# Side-chain swaps in a nanobody against a bZIP transcription factor

The target is a bZIP transcription factor from Prochlorococcus marinus.

Target sequence: MKESVVEINEELSCVGQSLRAVAANLSDIKSNIKPGNWRAFLKSGAINCSERFAIDLVSAYTNWLGGSDIDDNMLASLTPRSLALMGSKGVTDKERQKVFEAVENGERMTEATVRTLVKGKKKKANKVSQKSESEKIKSLKEKIETYKKVINNLQDENKKLSKLLSNREKIDSLV

Starting nanobody, numbered sequentially along the chain: DVQLQASGGGSVQAGGSLRLSCVASQNISSLHEIGWYRQVPGSQRERVALIWNGKIEYAGSVEGRFTISRDNAKNSIYLQMNNLKPEDSAVYYCRALLRRLYWGQGTQVTVSS

None of these binders has been made or tested, and all structures and binding effects are computed predictions.

## Variant 1: L98R

The predicted affinity conferred by L98R roughly equals that of the starting nanobody, which remains the working design. Binder L98, in CDR3, hydrogen-bonds to target N25 through its backbone, and arginine does the same. A backbone bond needs no particular side chain, which probably explains the tolerance.

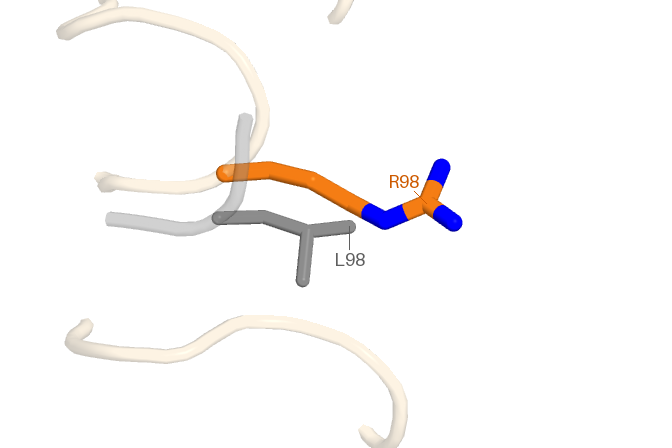
L98R, with no target residue near enough to draw; close-ups show the old side chain in gray, the new in orange and target residues in blue. Throughout, dashed lines are the polar contacts of just the one model drawn; the text counts only contacts that most of the models share.

## Variant 2: L50I

With L50I, modelled binding is essentially unaffected. Leucine and its isomer isoleucine both rest against target G67 from this CDR2 position. Binder L101 also picks up a contact with target R20, to no clear benefit, and the working design keeps L50.

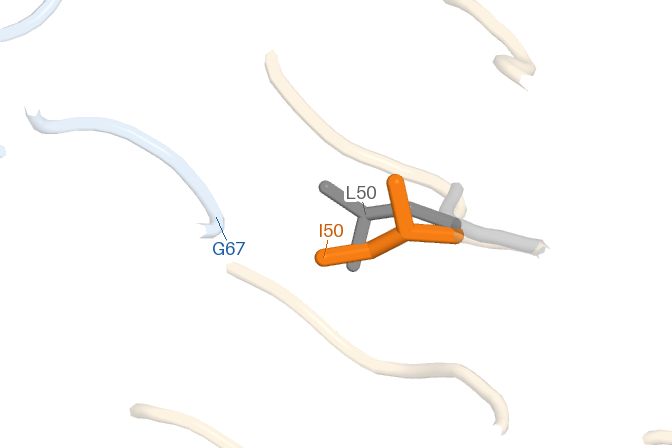
L50I beside target G67, with the old binder overlaid on the new pose.

## Variant 3: W52R

For the W52R variant, the predicted strength of binding shrinks. Binder W52, in CDR2, lies against target G66 and G67, whereas the arginine variant cannot be placed reliably. Glycines leave the loop's backbone exposed, and that surface may suit a nonpolar cover better than a charged one.

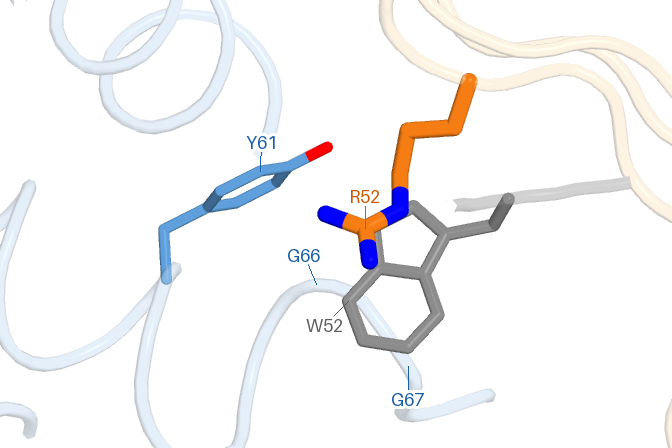
W52R with target Y61, G66 and G67.

## Variant 4: E33L

Swapping in E33L loosens the binder's expected hold on the target. Binder E33, in CDR1, hydrogen-bonds to target Y61 and the backbone of target G67. Leucine's side chain cannot make these bonds, a likely reason why no dependable pose emerges.

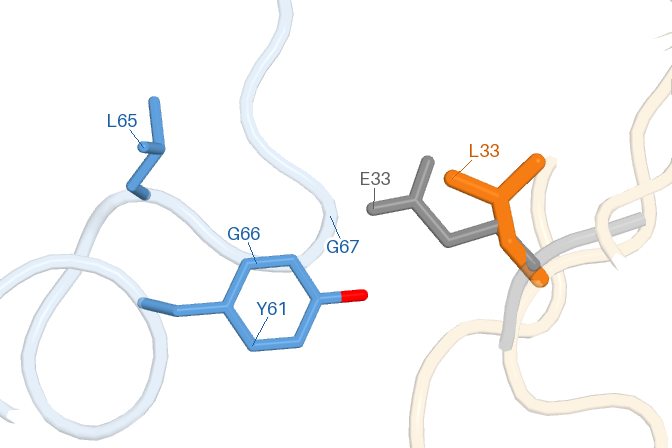
E33L overlaid on the earlier pose, with target Y61, L65, G66 and G67.

## Variant 5: E33R

With E33R in place, predicted binding falls, and the binder's placement is again uncertain. Arginine is polar, but it is longer than glutamate, oppositely charged and a hydrogen-bond donor. The site formed by target Y61 and G67 seems to need more than polarity alone.

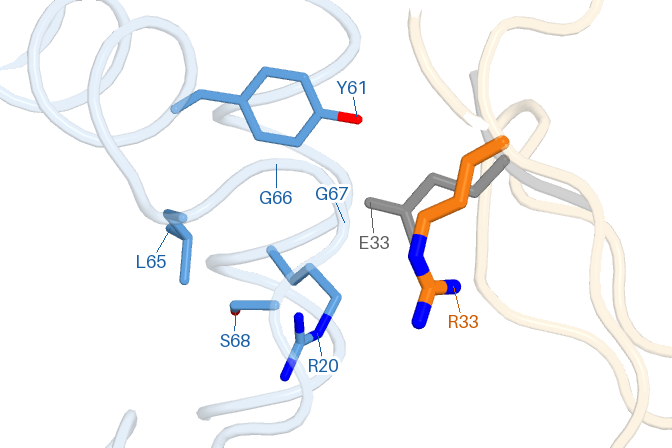
E33R overlaid on the earlier pose, with target R20, Y61 and L65 to S68.

## Variant 6: L50R+R99Y

The computed affinity conferred by L50R+R99Y trails that of the working design. Beforehand, binder L50 sits against target G67, while binder R99, in CDR3, only grazes target A21 and N25. The variant has no trustworthy pose. A charge beside the glycine loop may be unwelcome, but either swap could be responsible.

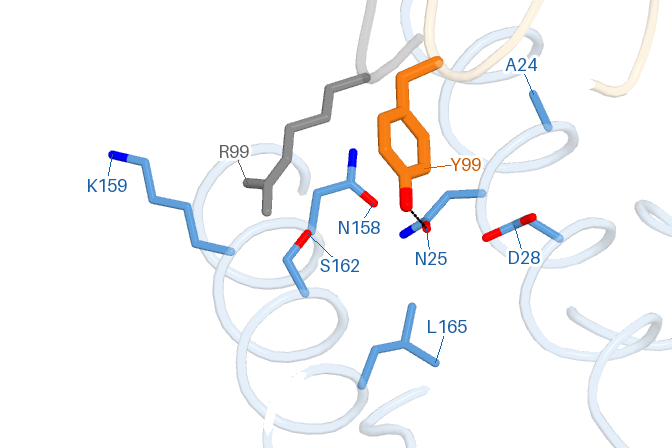
R99Y with nearby target residues, including A24, N25, D28 and N158.

## Variant 7: R99L

With R99L, predicted binding improves, and this variant becomes the working design. Where arginine brushes target A21 and N25, leucine brushes target Q17, S18 and A21. Binder L101 gains a contact with target R20, but that also appears with L50I and brings no benefit there. The contacts therefore leave this gain largely unexplained.

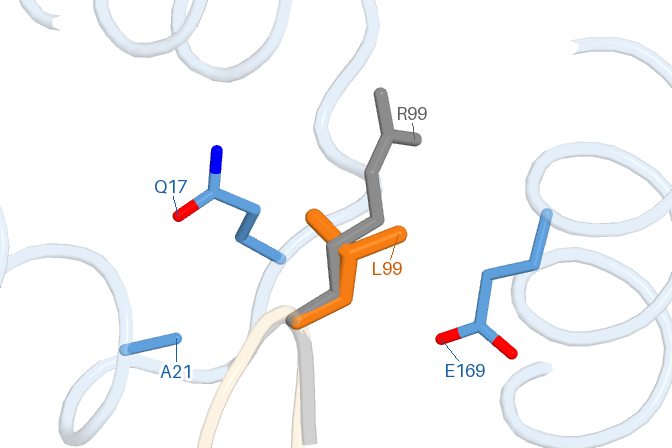
R99L with target Q17, A21 and E169, with the old binder overlaid on the new pose.

## Variant 8: W52M

For the W52M variant, the modelled strength of binding grows, and the swap joins R99L in the working design. Binder W52 by now touches target Y61, G66 and G67, and methionine keeps the Y61 and G66 contacts. Elsewhere, binder L101 reaches target D72, while binder R47 loses its hydrogen bond to the target's G67 backbone.

Methionine is nonpolar but slimmer and more flexible than tryptophan. It may let the binder settle better without bringing in arginine's charge.

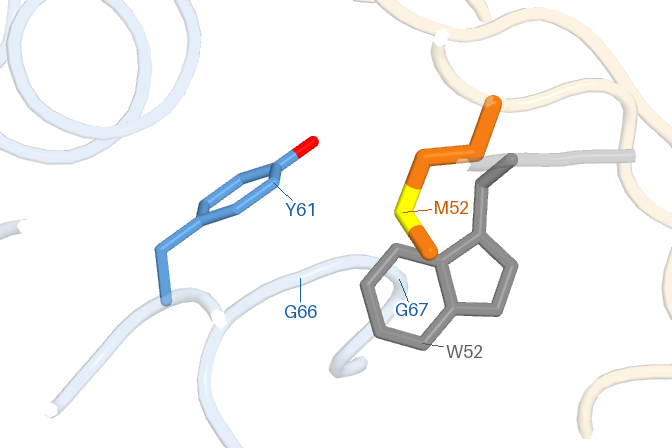
W52M with target Y61, G66 and G67.

## Variant 9: R100K+L101Y

The change R100K+L101Y makes the predicted hold on the target far looser. In the working design's CDR3, R100 only skims target S18, A21 and D72. Binder L101 is more engaged, pressing against target R20 and D72 and hydrogen-bonding to D72 through its own backbone. The variant yields no reliable pose. Tyrosine's ring may be too bulky here, though its effect cannot be separated from the lysine's.

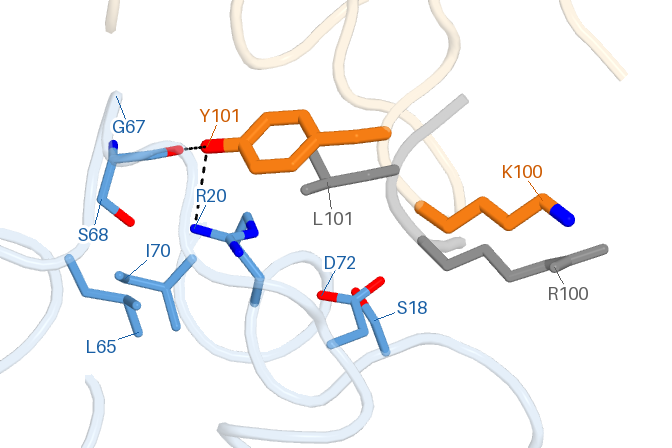
R100K+L101Y with target residues including S18, R20, I70 and D72.

## Variant 10: L101Q

With L101Q in place, computed binding falls sharply, and the binder cannot be positioned with confidence. Glutamine replaces the nonpolar side chain lying against target R20 and D72 with a polar amide. In this version of CDR3, the leucine's packing appears hard to give up.

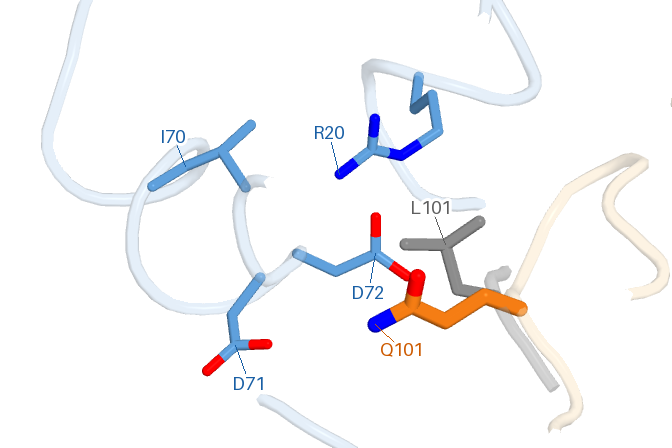
L101Q overlaid on the earlier pose, with target R20, I70, D71 and D72.

## Variant 11: L99R+L101Q

The predicted affinity conferred by L99R+L101Q exceeds that of the working design, and both swaps are carried forward. Binder position 99 returns to arginine and keeps the backbone hydrogen bonding to target S18 that L99 has by this stage. Binder Q101 gives up leucine's packing on target R20 and D72 but retains the backbone bond to D72. It now lies against target D69, and its amide bonds to the backbone of target D69 and I70. In the binder's framework, R47 gains a bond to the target's G66 backbone, and W103 meets target D69.

The same glutamine is strongly disfavored alongside L99, so its value depends on position 99. Perhaps arginine helps CDR3 take a shape that gives the amide partners, though the contacts at 99 do not show how. A swap that fails alone can be worth revisiting in combination.

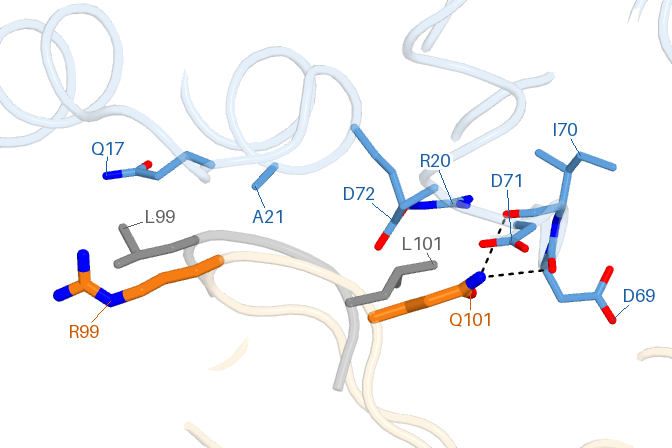
L99R+L101Q with target Q17, R20, A21 and D69 to D72.

## Variant 12: E33Q

With E33Q, modelled binding suffers badly. Binder E33 rests against target Y61 and still bonds to it and to the target's G67 backbone, while the variant has no convincing pose. Glutamine has nearly the same shape but loses the charge and trades an acceptor oxygen for a donor group. Together with the leucine and arginine results, this suggests that the carboxylate itself matters.

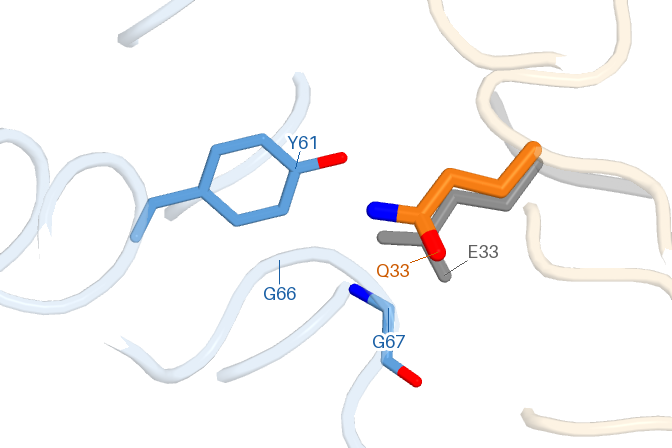
E33Q overlaid on the earlier pose, with target Y61, G66 and G67.

## Variant 13: H32K+Q101L

For the H32K+Q101L variant, the expected strength of binding shrinks greatly. In CDR1, binder K32 keeps histidine's contacts with target A24 and N25 and adds a salt bridge to target D28. Binder N53 also reaches target D28, and binder R100 reaches target Q17.

However, binder L101 touches only target R20, forfeiting the bonds to target D69, I70 and D72, and binder Y37 loses contact with target D69. These losses plausibly outweigh the new salt bridge, although neither swap is tried alone.

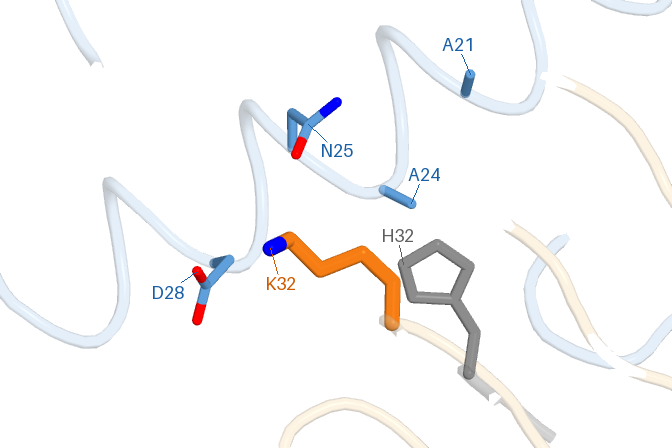
H32K with target A21, A24, N25 and D28.

## Variant 14: E33A+R95K

The change E33A+R95K leaves the predicted hold far looser, with no dependable pose. Alanine cannot make the glutamate's bonds to target Y61 and G67. Binder R95, in CDR3, bonds to the target's S68 backbone despite sitting near the positive charge of target R20. Lysine keeps that like charge and has less reach. Earlier results make the loss of E33 a likely cause, but R95K may contribute.

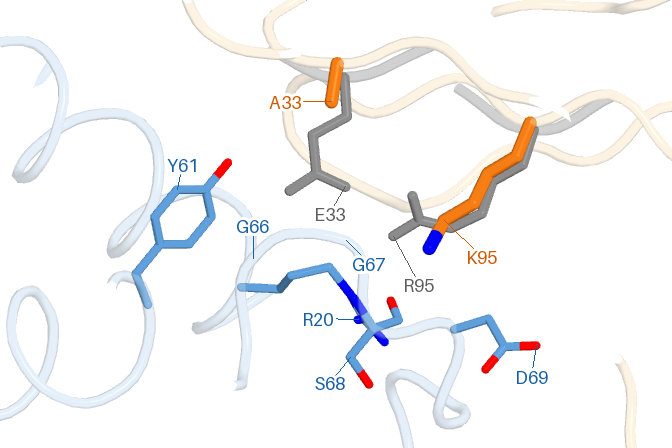
E33A+R95K overlaid on the earlier pose, with target R20, Y61 and G66 to D69.

## Variant 15: L50I

With L50I in place, predicted binding falls steeply, although the same swap is neutral in the starting design. Binder L50 now makes only glancing contact with target G67, and the variant cannot be placed reliably. So faint a contact does not explain so large a loss. Tolerance seen in one background needs rechecking in the next.

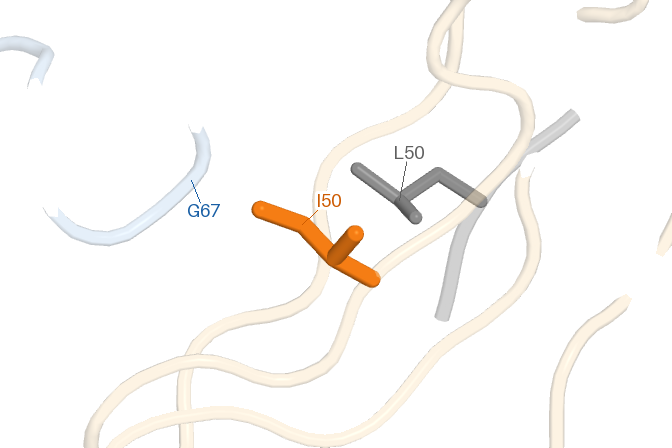
L50I beside target G67.

## The final design: W52M+L101Q

Variant 11 is the best design overall, with predicted binding far better than the start's and an interface modelled with moderate confidence. Because position 99 returns to arginine, its net swaps are W52M+L101Q.

Final sequence: DVQLQASGGGSVQAGGSLRLSCVASQNISSLHEIGWYRQVPGSQRERVALIMNGKIEYAGSVEGRFTISRDNAKNSIYLQMNNLKPEDSAVYYCRALLRRQYWGQGTQVTVSS

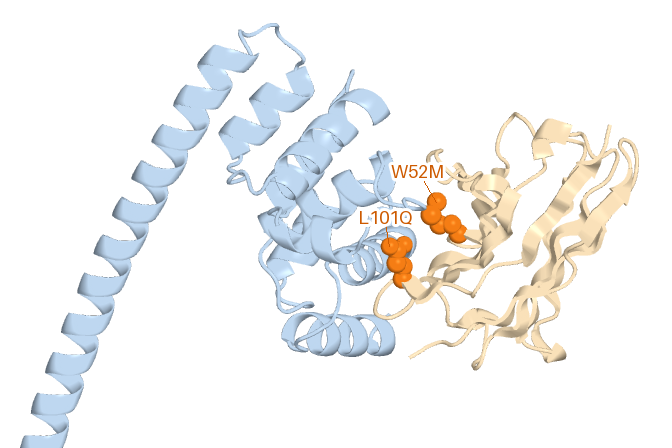
The whole final complex, with the target in pale blue, the binder in pale orange and the W52M+L101Q side chains as orange spheres.

## What this target wants from a binder

The predictions favor a binder that engages target Y61 and the loop from G66 to D72, largely through hydrogen bonds to the loop's backbone. On the binder, they favor glutamate at 33, a flexible nonpolar methionine at 52, and glutamine at 101 provided that arginine occupies 99.

Binder Y37, R47, R95 and W103 add contacts along the same loop, and binder R45 forms a salt bridge with target D69. Binder H32 and L97 lie against the target helix carrying R20, A24 and N25. None of these supporting positions is varied alone, so their requirements are less certain.

The predictions argue against replacing binder E33, even with glutamine, against arginine at 52, and against pairing Q101 with L99. Leucine is the safest choice at binder position 50, and a new salt bridge to the target's helix seems poor compensation for losing hydrogen bonds to its loop.